# Reading an antibody interface on a PH domain-containing protein

The binder covers a largely acidic surface made of a helical face, a loop and the exposed edge of a β-strand, with hydrophobic side chains lying between helix and strand. This surface belongs to a PH domain-containing protein from the Bacteroidota/Chlorobiota group, and the binder is an antibody Fv. All structures and outcomes here are computed, and none is measured.

Target sequence: MADESEQEYQAWQEDIQYLVDVLKESFESTDASYYQDDLNNILYVELEGLDDYSDEEITEIAKPILEELDLDFEDIFLLPKNV

Starting design: VH: EVQLVESGGGLVQPGGSLRLSCAASGFPLELVWMNWVRQAPGKGLEWVGEIKNSIRSTTTHYAESVKGRFTISRDDSKNSLYLQMNSLKTEDTAVYYCARLYDYTPFYFYGPNSKDPWGQGTTVTVSS VL: DIVMTQTPLSLSVTPGQPASISCKSSQSLVDSLGDTLLNWVLQKPGQSPQRLIYEASKRFSGVPDRFSGSGSGTDFTLKISRVEAEDVGVYYCMQNLELITFGQGTKLEIK

Modelled complex:
Amino acid sequence: MADESEQEYQAWQEDIQYLVDVLKESFESTDASYYQDDLNNILYVELEGLDDYSDEEITEIAKPILEELDLDFEDIFLLPKNV
Amino acid sequence: EVQLVESGGGLVQPGGSLRLSCAASGFPLELVWMNWVRQAPGKGLEWVGEIKNSIRSTTTHYAESVKGRFTISRDDSKNSLYLQMNSLKTEDTAVYYCARLYDYTPFYFYGPNSKDPWGQGTTVTVSS
Amino acid sequence: DIVMTQTPLSLSVTPGQPASISCKSSQSLVDSLGDTLLNWVLQKPGQSPQRLIYEASKRFSGVPDRFSGSGSGTDFTLKISRVEAEDVGVYYCMQNLELITFGQGTKLEIK
Repeated sequence: MADESEQEYQAWQEDIQYLVDVLKESFESTDASYYQDDLNNILYVELEGLDDYSDEEITEIAKPILEELDLDFEDIFLLPKNV
Repeated sequence: EVQLVESGGGLVQPGGSLRLSCAASGFPLELVWMNWVRQAPGKGLEWVGEIKNSIRSTTTHYAESVKGRFTISRDDSKNSLYLQMNSLKTEDTAVYYCARLYDYTPFYFYGPNSKDPWGQGTTVTVSS
Repeated sequence: DIVMTQTPLSLSVTPGQPASISCKSSQSLVDSLGDTLLNWVLQKPGQSPQRLIYEASKRFSGVPDRFSGSGSGTDFTLKISRVEAEDVGVYYCMQNLELITFGQGTKLEIK
């Protein structure tokens, strides 16, 4: 019973990490990380080099990825990461 | 919890000024594109204006009916949006709402569980 | 400006019967990603507006599946398969492709 809850949590964390890895690769980023606001069901993804892209490029790259992976968040924010 | 709360409405004479506030909680207001929408008594919804962040700048746009008279701004330290209304006319009488209204921006994307927050509205009455 | 035109402006429906609302835009609402930026907004009596449908056919969380949106380009439809008493209110189509504009609204009442 506790093992099943731990397995579900790890699978959820692996799904998030997969999304972050896909975003990192798609933006040719050298460093990516994430954090959550569990109270508000928000995911924040930090990507090195995000601010090298135009507004249109960011949405064109990110939107299809976020829609395909369909993680259960209310909001997802993408932020530039300072390296 | 993600919330928007409008305030600052009231009774004002034509030609007067009023400043509306929209307090956001549960998300960083500076990362989303925000809108003001109004509804005159017995009428439909009318877009008033927007404030948009981009990587390099912040821009605003306004409906022609309010351009030159209304100004949208925000204060990141208070996580609040403002609508400064000058040279008010009787046709500006309405309930004013703040809302996000964009499903994605360069910094922000709806998740599949998004709730689309709206404030409760604040009433502005312009009459002599 | 993109003009949004709704028909009908008023609709009276017997509970349990279907309802259909049409919206037409003066320009295509398809963006550079191929997505259609058409929304349906409901305002129940005495309440704030709420979006039901985005991108023409996608439901917001918590919106019953009896609501469905369809259409492409410039012609759009909101359907309610079985109207319930809680569906009473004013329905607006809204485009968010180039700024924001709303249709005139369709008042849905129970007969």

The prefixes H: and L: mark the binder's heavy and light chains, and unprefixed residues belong to the target. Numbering runs sequentially along each chain and follows no antibody scheme. Each mutant is compared with the parent, the best design so far.

## The helical face and the strand beside it

Problem: Evaluate leucine in place of H:Tyr104 with methionine in place of L:Asp35: better binder, worse binder, or equivalent?

Solution: Equivalent, by prediction, so the parent stays. In CDR-H3, leucine rests against Thr59 and Lys63 as tyrosine does. In CDR-L1, methionine gives up a salt bridge to Lys63 but still touches it, and removes a negative charge near Glu67. The lost attraction and the relieved repulsion may cancel.

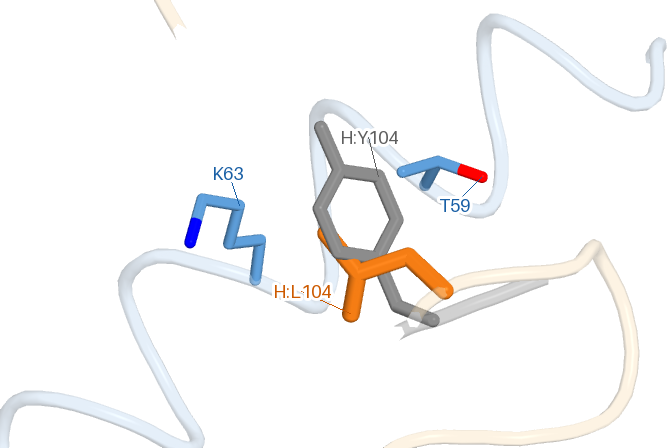
Leucine (orange, new) in place of H:Tyr104 (gray, old), with target residues Thr59 and Lys63 in blue. Dashes in these pictures mark polar contacts in a single prediction; some don't hold up in repeat predictions, and the text doesn't count them.

Problem: Suppose someone puts tryptophan in place of H:Pro28. Is that an upgrade for binding?

Solution: No, it is a predicted downgrade, and the mutant is set aside. This CDR-H1 proline sits against the rings of Tyr44 and Phe77, whereas tryptophan only grazes Tyr44. The large indole probably fits poorly here, and a new contact between H:Phe107 and Pro80 does not make up the loss.

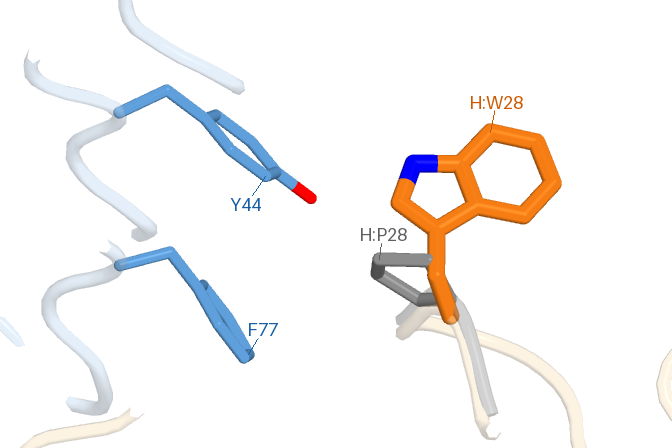
Tryptophan in place of H:Pro28, with Tyr44 and Phe77.

Problem: Would you expect threonine in place of H:Ile55 and methionine in place of H:Phe109 to destabilise the complex?

Solution: No, modelled stability stays about the same, and the parent is kept. In CDR-H2, threonine loses isoleucine's packing on Asp51 and Ile58. In CDR-H3, methionine trades Ala62 and Lys63 for Ile58 while keeping Thr59, Leu66, Leu78 and the backbone hydrogen bond to Ile76. A long, flexible hydrophobic chain seems able to stand in for the ring.

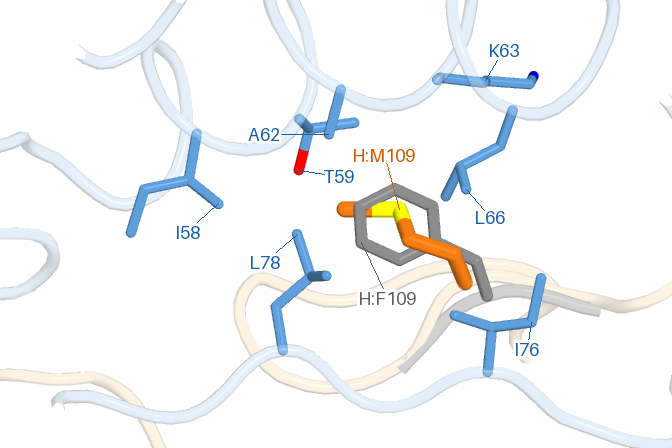
Methionine in place of H:Phe109, with Ile58, Thr59, Ala62, Lys63, Leu66, Ile76 and Leu78.

Problem: Explain what tyrosine in place of H:Phe107 does to binding.

Solution: It leaves predicted binding essentially unchanged and is not adopted. Both residues form a backbone hydrogen bond with Leu78 on the strand, an interaction that should be indifferent to a hydroxyl on the ring.

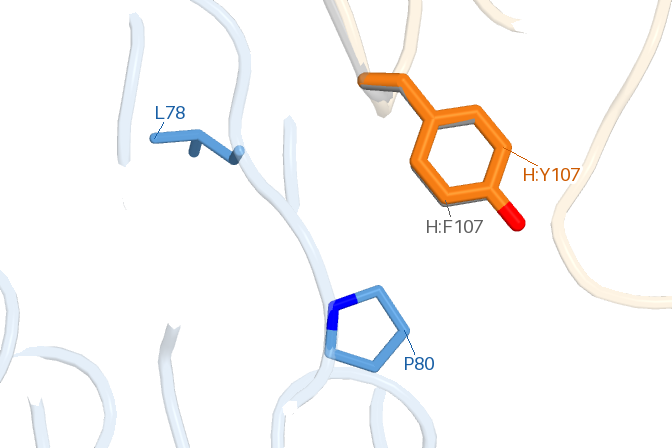
Tyrosine in place of H:Phe107, with Leu78 and Pro80.

## Acidic residues along the strand and helix

Problem: Does tryptophan in place of H:Ile55, with tyrosine in place of H:Lys115, reduce affinity?

Solution: No, computed affinity seems steady, and the parent remains. Tryptophan keeps Asp51 and exchanges Ile58 for Pro80. In CDR-H3, tyrosine still lies against Glu74 but cannot form lysine's salt bridge, which appears dispensable in this combination.

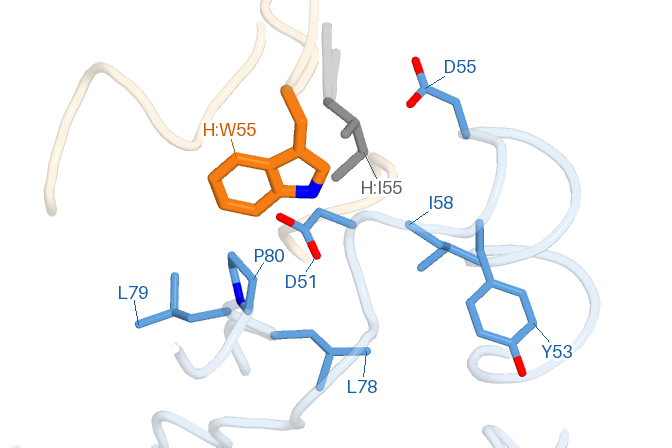
Tryptophan in place of H:Ile55, with target residues including Asp51, Ile58 and Pro80.

Problem: What is the expected binding outcome of leucine in place of H:Tyr108?

Solution: Binding is expected to be about the same, so tyrosine stays. Leucine loses the hydrogen bond to Asp75 yet still covers Asp75 and Phe77. Packing may therefore matter more than the hydroxyl at this CDR-H3 position.

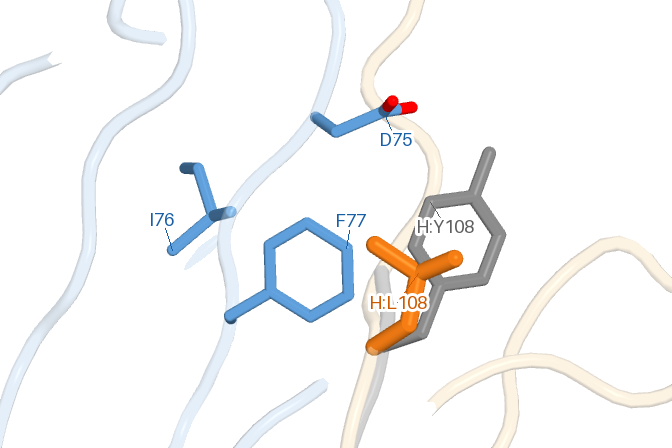
Leucine in place of H:Tyr108, with Asp75, Ile76 and Phe77.

Problem: Evaluate phenylalanine in place of H:Ile55 with lysine in place of L:Asp35: better, worse, or equivalent?

Solution: The prediction is an equivalent binder, and neither substitution is kept. Phenylalanine adds Leu50 and Pro80 to isoleucine's contacts. The charge reversal replaces a salt bridge to Lys63 with one to Glu67. Because the helix offers both charges close together, either sign can plausibly find a partner.

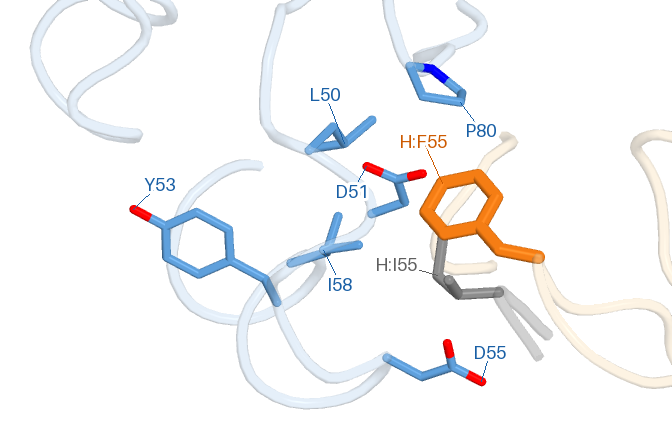
Phenylalanine in place of H:Ile55, with target residues including Leu50, Asp51, Ile58 and Pro80.

Problem: Suppose a mutant has leucine in place of H:Pro106 and isoleucine in place of L:Ser32. Is that an upgrade?

Solution: No, the prediction is more of a wash, and the parent stands. The CDR-H3 proline touches Asp55, Ile58 and Thr59, while leucine retains only Asp55. In CDR-L1, isoleucine exchanges serine's hydrogen bond to Glu60 for packing on Glu56. The contacts do not explain why these losses cost so little.

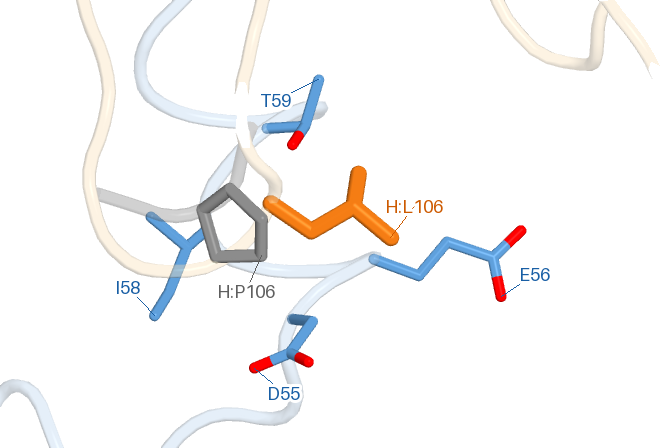
Leucine in place of H:Pro106, with Asp55, Glu56, Ile58 and Thr59.

## The acidic loop and the region around Asp55

Problem: Would you expect lysine in place of H:Asn113 and leucine in place of L:Ala56 to destabilise the complex?

Solution: No, the complex is predicted to be stabilised, and this mutant becomes the parent. In CDR-H3, lysine keeps the backbone hydrogen bond to Phe73 and adds packing on Asp72 and Glu74, whose acidity may suit it. Neither alanine nor leucine at the CDR-L2 position touches the target consistently. An indirect effect is possible, so neither substitution can take sole credit.

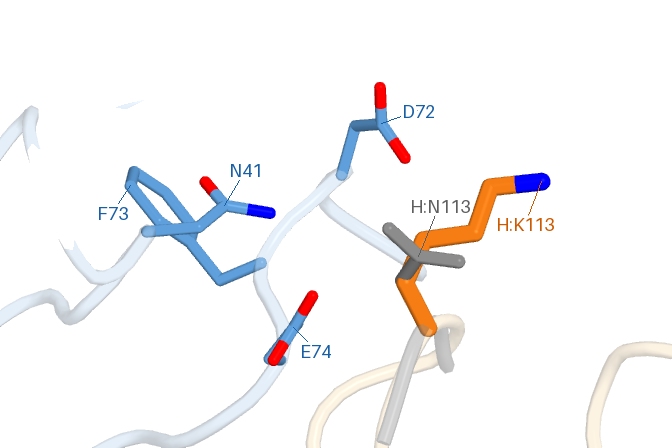
Lysine in place of H:Asn113, with Asn41, Asp72, Phe73 and Glu74.

Problem: Explain what lysine in place of H:Pro106 and aspartate in place of H:Lys113 do to binding.

Solution: They impair predicted binding and are dropped. The new lysine gains a salt bridge to Asp55. Aspartate, however, loses the packing on Asp72 and Glu74 and sets a negative charge beside Asp72, while the bridge from H:Lys115 to Glu74 disappears. Repulsion at the acidic loop is a likely cause, though this mutant does not isolate it.

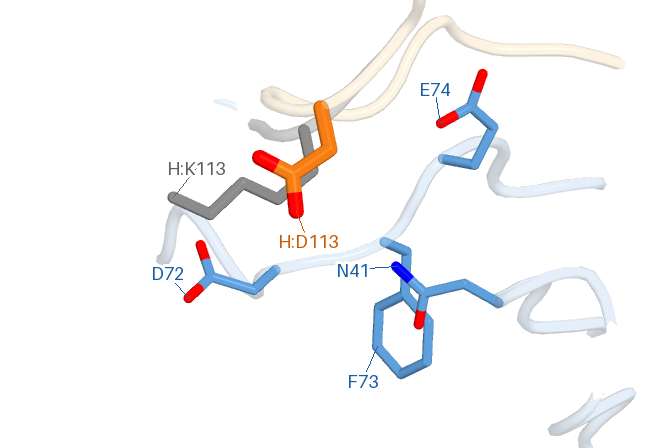
Aspartate in place of H:Lys113, with Asn41, Asp72, Phe73 and Glu74.

Problem: Does asparagine in place of H:Pro106, with isoleucine in place of L:Leu33, reduce affinity?

Solution: No, modelled affinity holds roughly steady, and the parent is retained. Asparagine leaves Ile58 but forms a hydrogen bond to Asp55. In CDR-L1, isoleucine meets Glu60 and Lys63 just as its isomer does. Loop contacts made by H:Pro112 and the backbone of H:Lys113 are lost without evident net cost.

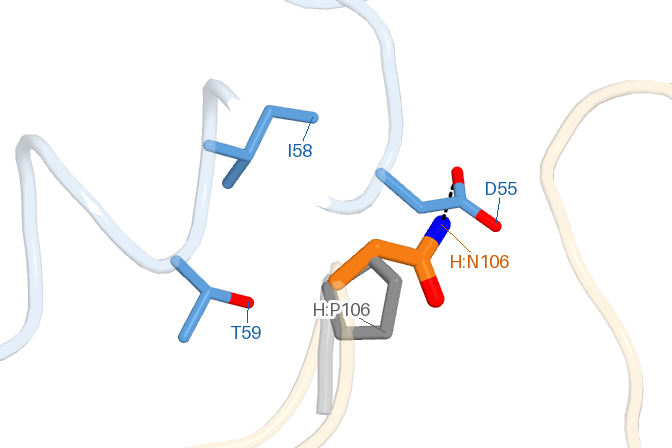
Asparagine in place of H:Pro106, with Asp55, Ile58 and Thr59.

Problem: What is the expected binding outcome of arginine in place of H:Pro106?

Solution: Little change is expected, so proline stays. Arginine keeps the packing on Asp55 and Ile58 and adds a salt bridge to Asp55, perhaps offset by lost backbone hydrogen bonds to Phe73 and Glu74. Tolerance of a positive charge here also points to aspartate as the trouble in the earlier lysine and aspartate pair.

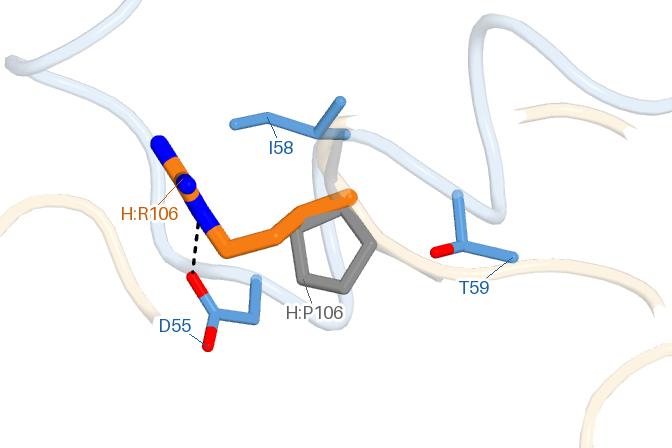
Arginine in place of H:Pro106, with Asp55, Ile58 and Thr59.

## The groove between helix and strand

Problem: Evaluate tyrosine in place of H:Phe109 with asparagine in place of H:Lys113: better, worse, or equivalent?

Solution: It is a better binder by prediction, and becomes the parent. Tyrosine keeps phenylalanine's contacts with Thr59, Ala62, Lys63, Leu66 and Leu78, along with the backbone bond to Ile76. The restored asparagine now forms a hydrogen bond to Asp72 while holding Phe73 and Glu74. That bond may help, but the two contributions cannot be separated.

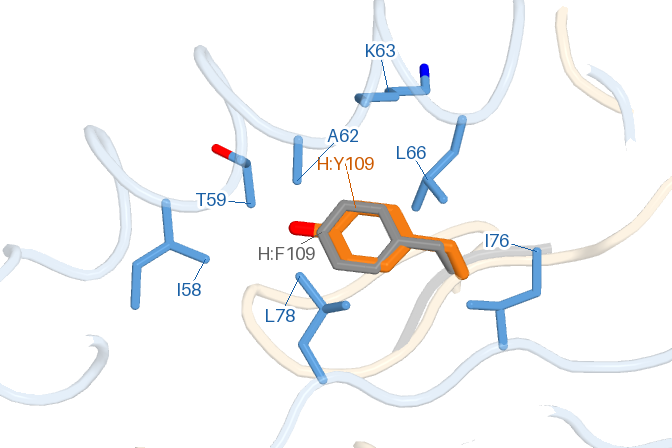
Tyrosine in place of H:Phe109, with Ile58, Thr59, Ala62, Lys63, Leu66, Ile76 and Leu78.

Problem: Suppose someone puts phenylalanine in place of both H:Tyr108 and H:Tyr109. Is that an upgrade?

Solution: No, computed binding comes out about even, and both tyrosines stay. Removing the hydroxyls costs the hydrogen bond from H:Tyr108 to Asp75, but each ring keeps its packing partners. Although contacts shift elsewhere, this suggests that neither hydroxyl is essential.

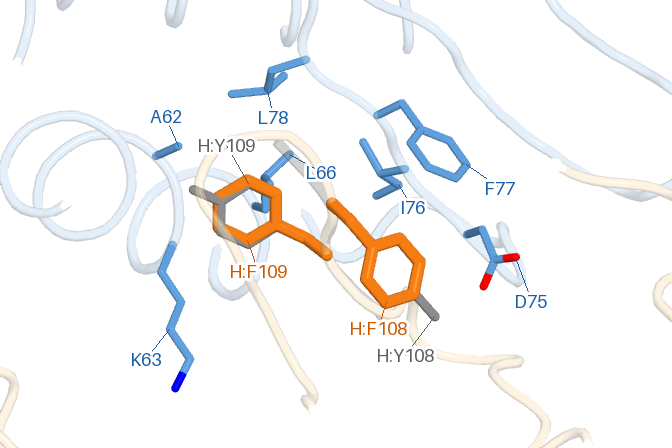
Phenylalanine in place of H:Tyr108 and H:Tyr109, with target residues including Lys63, Leu66, Asp75 and Phe77.

Problem: Would you expect arginine in place of H:Tyr110 to destabilise the complex?

Solution: No, the modelled complex is stabilised, and arginine joins the parent. Tyrosine only brushes Glu74 and Asp75, and arginine only brushes Glu74, so direct contacts do not explain the gain. Longer-range attraction to the acidic surface is one possibility. Elsewhere, H:Ile55 gains contacts with Asp55 and Ile58, while H:Arg56 loses a salt bridge and H:Phe107 loses packing.

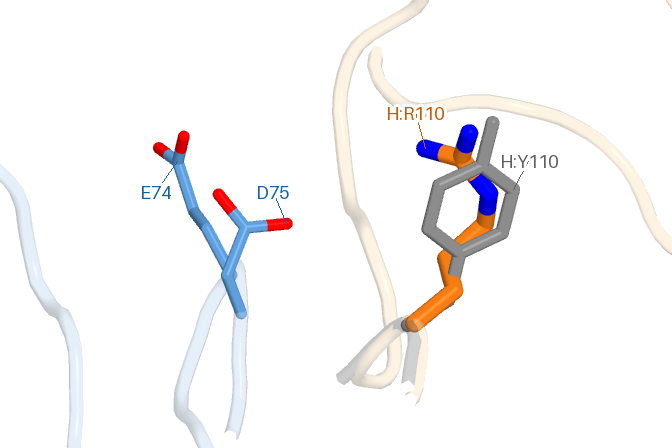
Arginine in place of H:Tyr110, with Glu74 and Asp75.

Problem: Explain what serine in place of H:Tyr109 and histidine in place of H:Pro112 do to binding.

Solution: They weaken predicted binding, so the parent stays. Serine holds the backbone bond to Ile76 but, of the ring's packing partners, reaches only Leu66. Histidine leaves Leu71 and gains hydrogen bonds to Asp70 and Phe73. The emptied groove is the likeliest cause, although losing proline's rigidity may contribute.

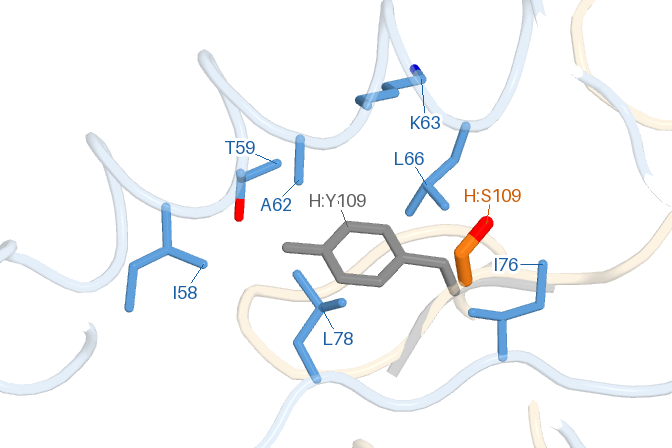
Serine in place of H:Tyr109, with Ile58, Thr59, Ala62, Lys63, Leu66, Ile76 and Leu78.

## The whole interface

The best design carries tyrosine in place of H:Phe109, arginine in place of H:Tyr110 and leucine in place of L:Ala56. It is predicted to bind far better than the start, and its interface is modelled with confidence.

Final design: VH: EVQLVESGGGLVQPGGSLRLSCAASGFPLELVWMNWVRQAPGKGLEWVGEIKNSIRSTTTHYAESVKGRFTISRDDSKNSLYLQMNSLKTEDTAVYYCARLYDYTPFYYRGPNSKDPWGQGTTVTVSS VL: DIVMTQTPLSLSVTPGQPASISCKSSQSLVDSLGDTLLNWVLQKPGQSPQRLIYELSKRFSGVPDRFSGSGSGTDFTLKISRVEAEDVGVYYCMQNLELITFGQGTKLEIK

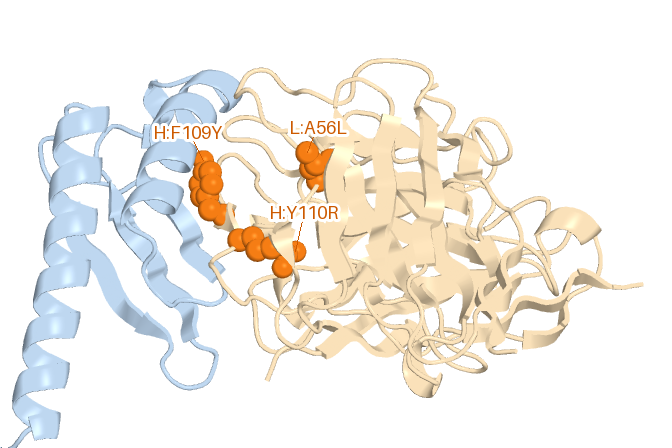
The final complex, with the target pale blue, the binder pale orange and the side chains that differ from the start as orange spheres.

The predictions favour a CDR-H3 whose backbone pairs with Glu74, Ile76 and Leu78 and which fills the neighbouring groove with a large, mostly hydrophobic side chain at H:109. Tyrosine, phenylalanine and methionine all appear to serve. They also favour arginine over tyrosine at H:110, compact proline at H:28 against Tyr44 and Phe77, and an aromatic residue or leucine at H:108. Asparagine and lysine at H:113 each appear in improved mutants, as does leucine at L:56, though none is tested alone.

Positions H:55, H:106 and L:35 accept varied chemistry, and extra contacts there bring no clear predicted gain. The predictions argue against tryptophan at H:28 and, less certainly because the evidence comes from paired substitutions, against a small polar residue at H:109 or a negative charge at H:113 beside the acidic loop.